# Nanobody mutants against UPF0235 protein HA274_00240

The target is UPF0235 protein HA274_00240, from the TACK group.

Target sequence: MNLVETKDGTIMEVFVKPNQQQFKVALEGEEIVVFSTEEPAKNKANKEIIKELSRLFKTQVELASGATSREKKLAVKGLNKAETERIIRESGR

Starting nanobody (both chains are numbered sequentially): QVQLVESGGGVVQPGRSLRLSCAASGSISGIYDMGWYRQAPGKQRELVASILISVSYTNYADSVKGRFTISRDNSKNTMYLQMNSLKPEDTAVYYCYAEEYNTADDDDQDDINYWGQGTQVTVSS

Predicted starting complex, target first:
Amino acid sequence: MNLVETKDGTIMEVFVKPNQQQFKVALEGEEIVVFSTEEPAKNKANKEIIKELSRLFKTQVELASGATSREKKLAVKGLNKAETERIIRESGR
Amino acid sequence: QVQLVESGGGVVQPGRSLRLSCAASGSISGIYDMGWYRQAPGKQRELVASILISVSYTNYADSVKGRFTISRDNSKNTMYLQMNSLKPEDTAVYYCYAEEYNTADDDDQDDINYWGQGTQVTVSS
């Protein structure tokens, strides 16, 4: 699982699957996979991911890189690596 | 908690330019997306341009690509829409908007949290 702790929170690397039936976060091996219901066009998937992950982690989740890529870095504000990992593992069930 | 104030609208001839401004104040640290919608008489409000603040990633409606440019001045908390090569079809009330990170479980929350008052842009011979 690609998590890097920073001063201000945790950076997570995710792979995005767009156009799915429901939004969810899952582990596929050690890879964090984000299932987005939106198409990638016109920033729709990015906005869904930011909003839904901010709700999941109950804090700001900022897009740090990968605006046009299926591979994205997301900054989870105010959570450490262990807290971030726990929430990801619980949501995958 | 966030107030948005637009300025810069007016009446111009086709082919001319205008620059709209949107000044943001209040609790702005929670804003991740800003942009512009417009509404012409008898039409639905439509997205014109947006910017994802953290990565400065811009998005445009197809009808304005290449003519309009969205930008932000972080030091003034002000967003701009540079509108070049204006056409009569661009005539509308232009609204700036802002959207917050969704950190709460709130059933009444809409997609867009804050709207400006609107500024009229009229492109006419």
């Amino acid at each position: 699982m690609n998590l890097v702790e920073t001063k201000d929170g945790t950076i997570m690397e995710v792979f995005v699957k767009p156009n799915q039936q429901q939004f969810k976060v899952a582990l596929e091996g050690e890879e964090i996979v984000v299932f987005s219901t939106e198409e990638p066009a016109k920033n729709k998937a990015n906005k869904e991911i930011i909003k839904e992950l901010s709700r999941l982690f109950k804090t700001q989740v900022e897009l740090a890189s990968g605006a046009t890529s299926r591979e994205k870095k997301l900054a989870v504000k105010g959570l450490n690596k262990a807290e971030t990992e726990r929430i990801i593992r619980e949501s995958g069930r | 908690q966030v107030q948005l104030v637009e300025s810069g609208g007016g009446v111009v001839q086709p082919g001319r330019s205008l620059r709209l401004s949107c000044a943001a104040s209040g609790s702005i640290s929670g804003i991740y997306d800003m942009g512009w919608y417009r509404q012409a008489p008898g039409k639905q409000r439509e997205l014109v341009a947006s910017i994802l603040i953290s990565v400065s990633y811009t998005n445009y409606a197809d009808s304005v690509k290449g003519r309009f440019t969205i930008s932000r001045d972080n030091s003034k908390n002000t967003m701009y829409l540079q509108m070049n090569s204006l056409k009569p079809e661009d005539t509308a009330v232009y609204y700036c908007y802002a959207e917050e990170y969704n950190t709460a479980d709130d059933d009444d929350q809409d997609d867009i949290n804050y709207w400006g008052q609107g500024t009229q842009v009229t492109v006419s011979s």

Every structure and outcome here comes from computational prediction, and none from an assay.

## Mutant 1

The mutation is N to Y at position 59, in CDR2. N59 rests against target K42 and hydrogen-bonds to its backbone.

The mutant ranks worse, so the starting design remains the baseline. Y59 still lies against target K42, but the hydrogen bond is gone. That loss may outweigh the new contacts elsewhere, including a bond from binder S50 to target N43.

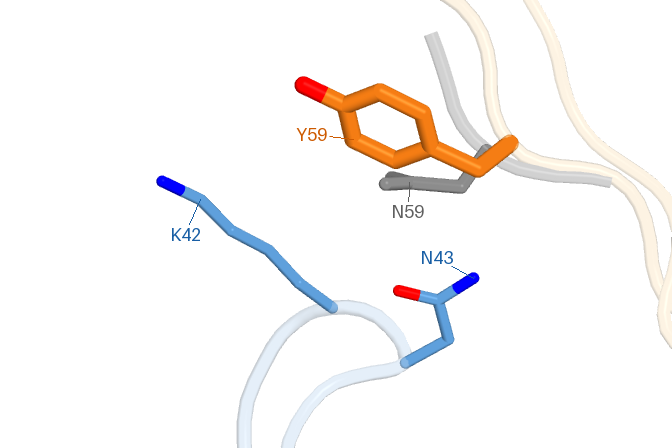
N to Y at position 59 near target K42 and N43, with the old side chain gray, the new one orange and target residues blue. In every panel, a dashed line is a polar contact in that particular model; the description keeps to bonds found in a majority of the models.

## Mutant 2

The mutations are G to D at position 30 (CDR1), Y to H at 57 (CDR2), and A to Y at 104 and D to G at 110 (both CDR3). Y57 sits against target N43, A67 and T68. G30, A104 and D110 only graze target Q60, R55 and K51, respectively.

Predicted affinity rises, and this becomes the baseline. D30 hydrogen-bonds to target Q60, while H57 makes a backbone hydrogen bond with target N43 and stays against A67. Y104 remains marginal, and G110 has no stable contact. The new bonds may more than offset the loss of binder N59's hydrogen bond and binder E99's salt bridge to target K51, but no mutation can be credited alone.

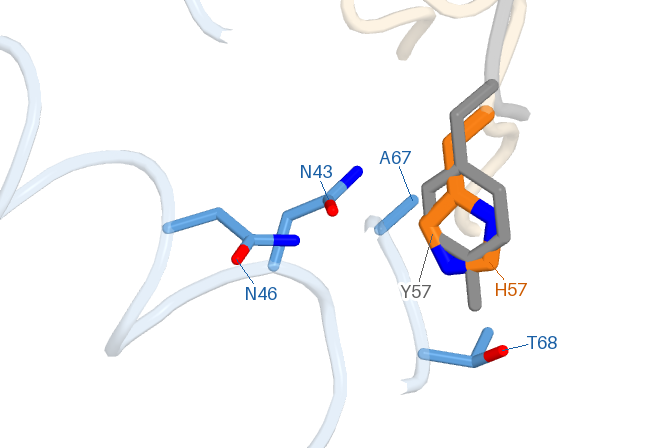
Y to H at position 57, with target N43, N46, A67 and T68.

## Mutant 3

The mutation is N to T at position 102, in CDR3. N102 shares a backbone-to-backbone hydrogen bond with R55 on the target helix.

The modelled interface deteriorates sharply. T102 lacks that bond and only brushes target K51, and binder D30 loses its bond to target Q60. Threonine branches close to the backbone, so it may reshape the loop while offering little packing in return.

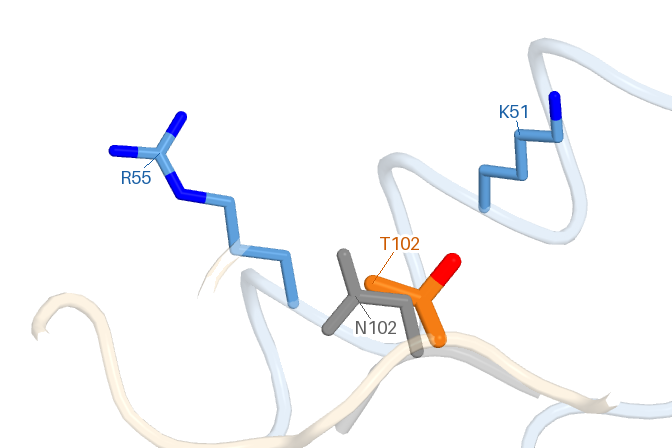
N to T at position 102, with target K51 and R55.

## Mutant 4

The mutations are S to T at position 29, D to R at 30, Y to I at 32 and Y to F at 101. S29 and D30 hydrogen-bond to target Q60, and Y32, also in CDR1, lies on target K47 and I50. Y101 in CDR3 spans target I50, Q60, V61 and E62, from helix to strand.

The set is predicted to weaken binding. Both hydrogen bonds to target Q60 disappear, I32 shifts to target I50 and K51, and F101 touches only target S54 and Q60. The looser hold around target Q60 is a plausible cause, though the mutations cannot be separated.

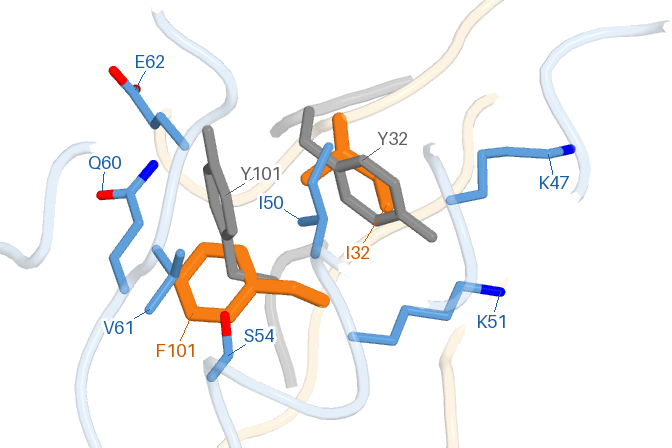
Y to F at position 101 and Y to I at 32, with target K47, I50, K51, S54 and Q60 to E62.

## Mutant 5

The mutations are D to G at position 30, N to E at 59, Y to I at 104 and D to S at 111. D30 bonds to target Q60, N59 leans on target K42, Y104 skims target R55, and D111 forms a salt bridge with target K51.

The result is a large predicted loss, with no reliable placement of the nanobody. Removing the partners of target Q60 and K51 could contribute. However, the starting design docks with G30, so that glycine is unlikely to be the whole explanation.

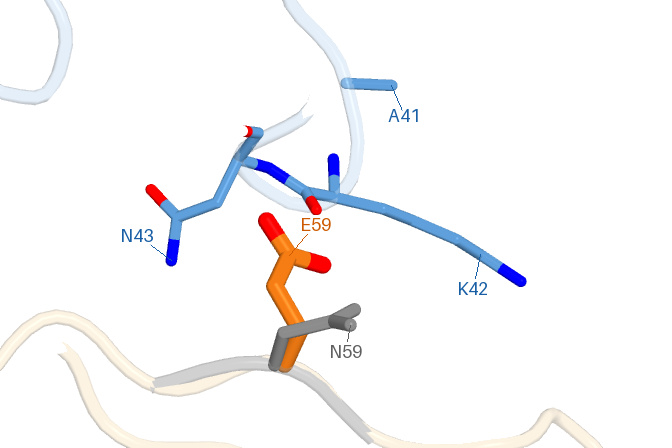
N to E at position 59, overlaid on the baseline pose beside target A41, K42 and N43.

## Mutant 6

The mutations are D to E at position 33, N to D at 59, Y to N at 101 and T to L at 103. D33 in CDR1 forms a salt bridge with target K47, and N59 touches target K42. Y101 covers target I50 and Q60 to E62, while T103 rests on the target's K58 to Q60 loop.

This mutant ranks far worse, and its binding mode is uncertain. Losing the broad ring at 101 is one candidate cause, but the other mutations may matter too.

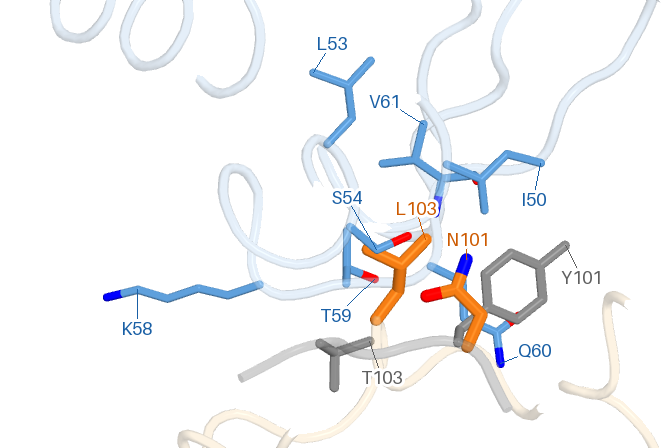
T to L at position 103 and Y to N at 101, overlaid on the baseline pose near target I50, S54 and K58 to V61.

## Mutant 7

The mutation is Y to E at position 32. Y32 lies over K47 and I50 on the target helix.

Predicted affinity falls steeply, and no dependable complex emerges. Although glutamate could in principle pair with target K47, this site probably needs a nonpolar surface to cover target I50 and the lysine's hydrocarbon stem.

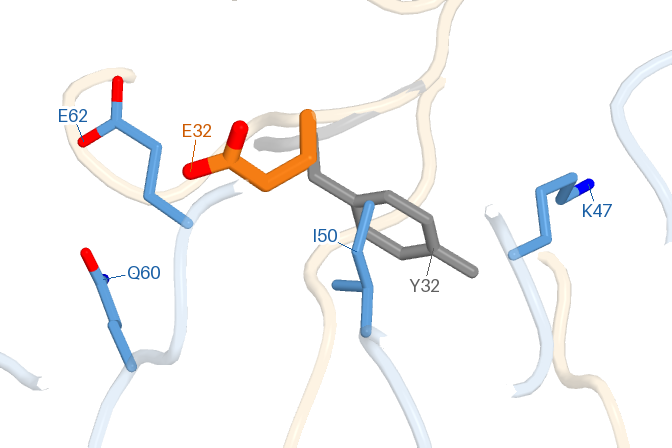
Y to E at position 32, overlaid on the baseline pose with target K47, I50, Q60 and E62.

## Mutant 8

The mutations are D to E at position 33, S to W at 54, E to D at 99 and D to I at 106. D33 and E99 both form salt bridges with target K47. Binder S54 in CDR2 touches target E62 and hydrogen-bonds to the backbone of target L63, while D106 hardly reaches target R55.

Binding is predicted to weaken greatly, and the pose is unresolved. The acid swaps keep their charge but change their reach, and tryptophan may crowd the target strand where serine fits. Either could contribute.

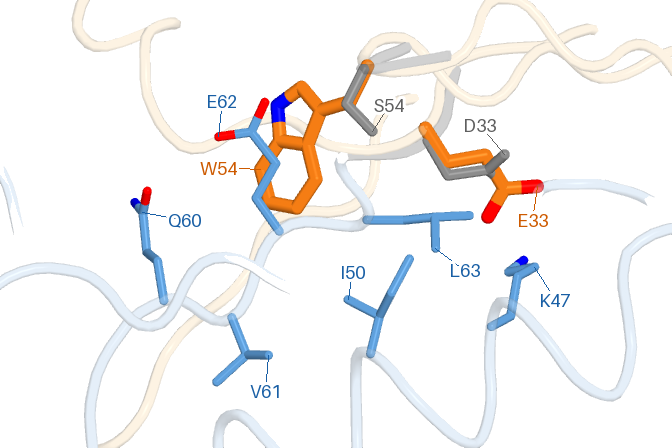
S to W at position 54 and D to E at 33, overlaid on the baseline pose with target K47, I50, E62 and L63.

## Mutant 9

The mutations are N to Q at position 59, E to I at 99, Y to H at 101 and D to Q at 106. N59 contacts target K42, E99 pairs with target K47, Y101 covers target I50 and Q60 to E62, and D106 grazes target R55.

The mutant ranks much worse and cannot be placed with confidence. Isoleucine cannot form a salt bridge, and histidine is smaller and more polar than tyrosine, so both are suspects.

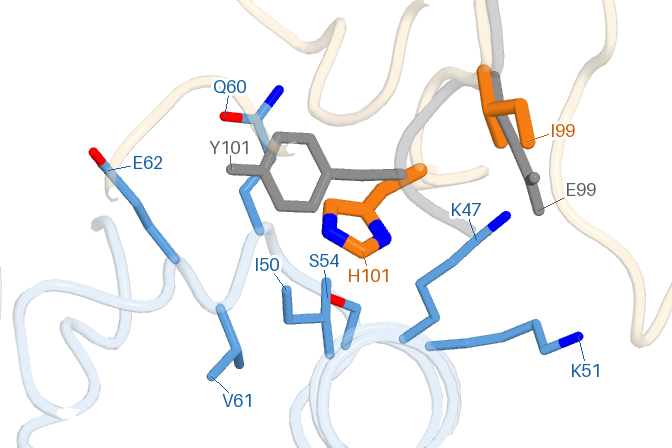
Y to H at position 101 and E to I at 99, overlaid on the baseline pose with target K47, I50, K51 and Q60 to E62.

## Mutant 10

The mutation is Y to N at position 101. The tyrosine bridges target I50 and the Q60 to E62 segment.

A large predicted loss follows, with no trustworthy pose. A short amide probably cannot replace the ring's packing. This mutation alone could therefore account for mutant 6, although its companions there are not shown to be harmless.

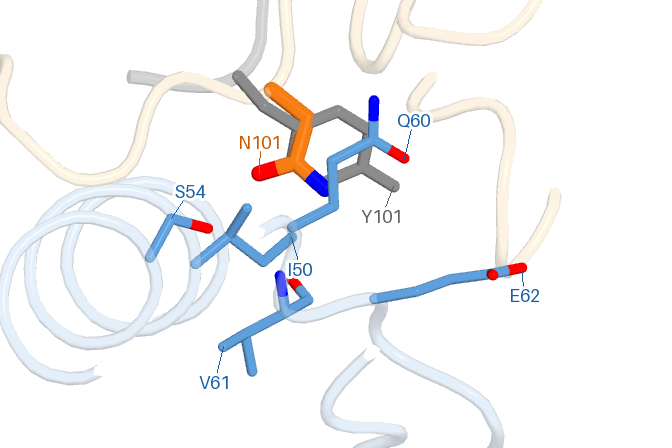
Y to N at position 101, overlaid on the baseline pose with target I50, S54 and Q60 to E62.

## Mutant 11

The mutations are D to H at position 30, N to Y at 59, Y to S at 101 and D to Y at 107. D30 bonds to target Q60, N59 meets target K42, Y101 lies across target I50 and Q60 to E62, and D107 forms a salt bridge with target R55.

Modelled affinity drops heavily, leaving the docking uncertain. Serine keeps a hydroxyl at 101 but gives up the ring, which fits the pattern of mutant 10. Removing the acid at 107 may add to the damage.

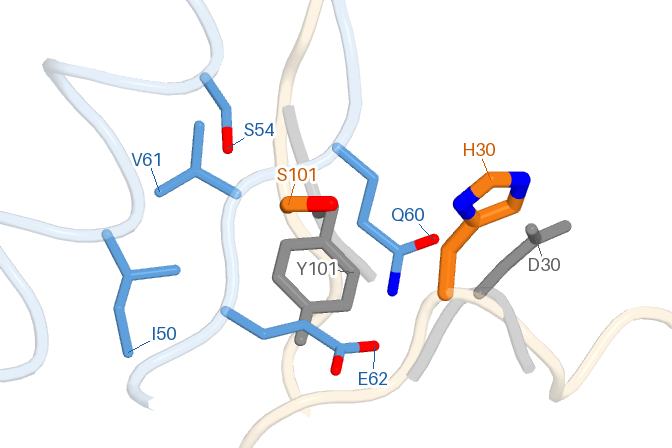
Y to S at position 101 and D to H at 30, with target I50, S54 and Q60 to E62.

## Mutant 12

The mutations are L to F at position 52, Y to D at 101, N to A at 102 and Y to L at 104. L52 in CDR2 nestles against target N43, N46 and I50. Y101 covers target I50 and Q60 to E62, N102 bonds to the backbone of target R55, and Y104 skims that arginine.

The modelled interface deteriorates badly, with no settled arrangement. Aspartate at 101 would put a charge beside hydrophobic I50 and acidic E62 on the target. That is a likely liability, though it is not isolated here.

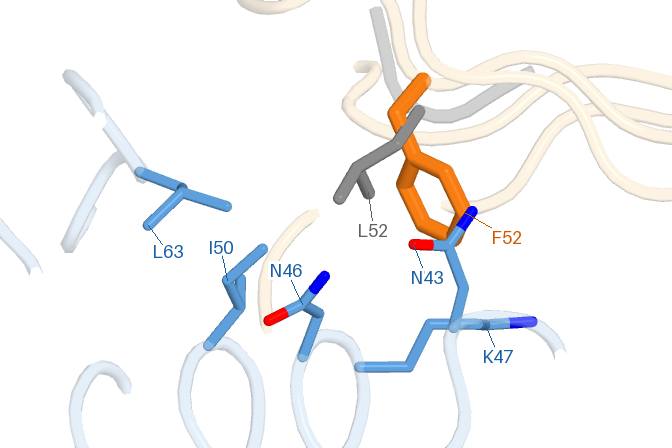
L to F at position 52, overlaid on the baseline pose with target N43, N46, K47, I50 and L63.

## Mutant 13

The mutation is Y to K at position 101, where the ring contacts target I50, Q60, V61 and E62.

The mutant ranks far worse and yields no convincing complex. Lysine is long and could pair with target E62, but a flexible, charged chain apparently cannot stand in for a flat aromatic surface.

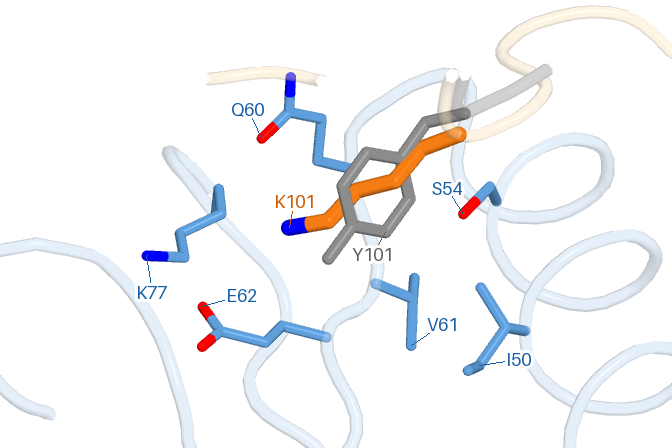
Y to K at position 101, overlaid on the baseline pose with target I50, Q60 to E62 and K77.

## Mutant 14

The mutations are D to T at position 33, L to F at 52, S to L at 54 and D to K at 105. D33 and D105 form salt bridges with target K47 and K58, respectively. L52 sits on target N43, N46 and I50, and binder S54 bonds to the backbone of target L63.

Predicted binding weakens severely, and the nanobody's position is unclear. Both acids are removed, a lysine may now repel target K58, and CDR2 becomes bulkier. Their separate effects are unknown.

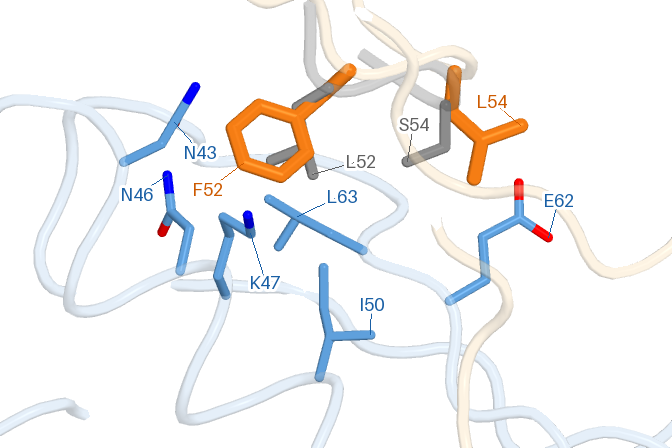
L to F at position 52 and S to L at 54, overlaid on the baseline pose with target N46, K47, I50, E62 and L63.

## Mutant 15

The mutation is L to Q at position 52. L52 fits against target N43, N46 and I50.

This brings a large predicted loss and no credible pose. Glutamine is similar in size, which suggests that leucine's nonpolar character and shape matter, even beside the target's asparagines.

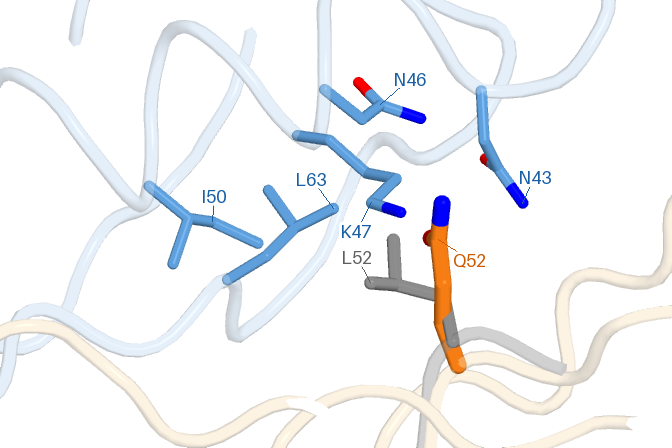
L to Q at position 52, overlaid on the baseline pose with target N43, N46, K47, I50 and L63.

## Mutant 16

The mutation is Y to L at position 104. Y104 makes only glancing contact with target R55.

Predicted affinity is essentially unchanged, and the baseline keeps Y104. L104 is just as peripheral, so the ring seems to add little. This suggests that the gain in mutant 2 and the loss in mutant 12 arise mainly at other positions.

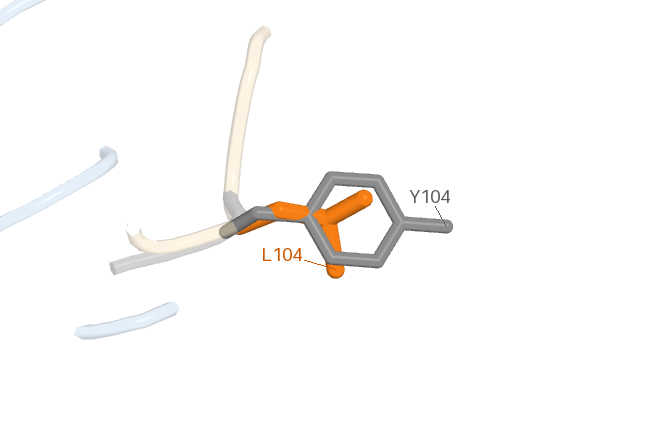
Close-up of Y to L at position 104.

## Mutant 17

The mutation is N to L at position 102. N102 is linked to target R55 by a hydrogen bond between their backbones.

The mutation is predicted to strengthen binding and joins the baseline. L102 gives up that bond and settles against target S54 and T59. Binder Y32 regains target K51, while binder T103 leaves the target's K58 to Q60 loop. Both T102 and L102 lose the hydrogen bond, so the likely difference is that the longer, nonpolar leucine replaces it with useful packing.

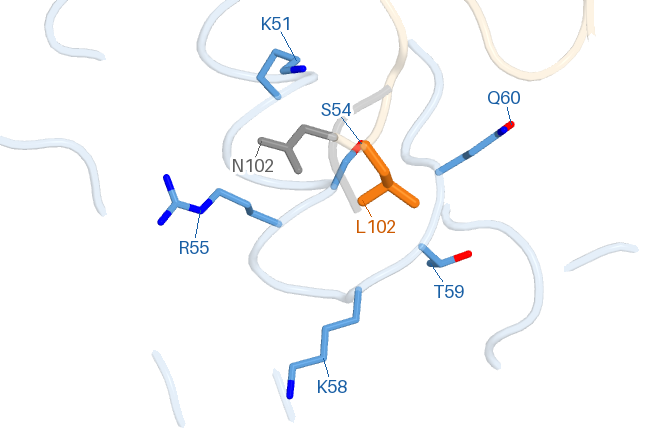
N to L at position 102, with target K51, S54, R55 and K58 to Q60.

## The resulting design

Mutant 17 is the best overall. It ranks far better than the start and has a confidently predicted interface. It carries G to D at position 30, Y to H at 57, N to L at 102, A to Y at 104 and D to G at 110.

Final sequence: QVQLVESGGGVVQPGRSLRLSCAASGSISDIYDMGWYRQAPGKQRELVASILISVSHTNYADSVKGRFTISRDNSKNTMYLQMNSLKPEDTAVYYCYAEEYLTYDDDDQGDINYWGQGTQVTVSS

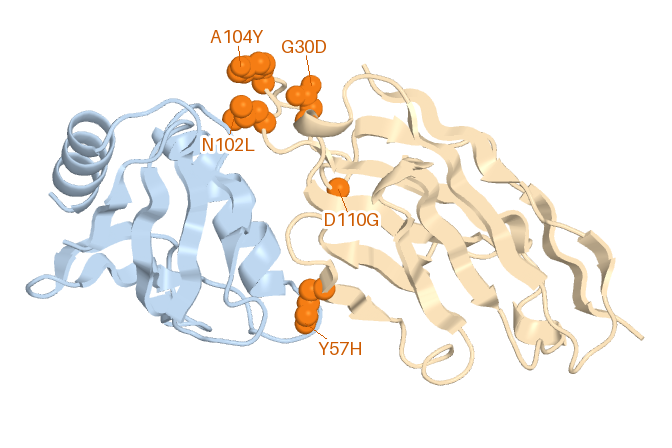
The final complex, with the target pale blue, the binder pale orange and side chains that differ from the start as orange spheres.

## What the predictions favor

The clearest preference is for nonpolar cover around target I50, supplied by binder Y32, L52 and Y101. Every polar or charged single replacement tried at these positions brings a large predicted loss. Leucine at binder position 102 extends the packing to target S54 and T59, whereas position 104 accepts tyrosine or leucine equally.

Around this core, the best model places acidic residues against target lysines: binder D33 and E99 at K47, E99 at K51, and framework D62 at K42. Binder S29 and D30 hydrogen-bond to target Q60, binder H57 to target N43, and the small binder S54 to the backbone of target L63. Support for these roles is weaker, since it comes from modelled contacts and combined mutations.

The predictions argue against glutamate at binder position 32, glutamine at 52, small polar or charged residues at 101, threonine at 102 and, in the starting design, tyrosine at 59. More tentatively, they discourage bulk at binder position 54 and removing or resizing the acids that face target K47.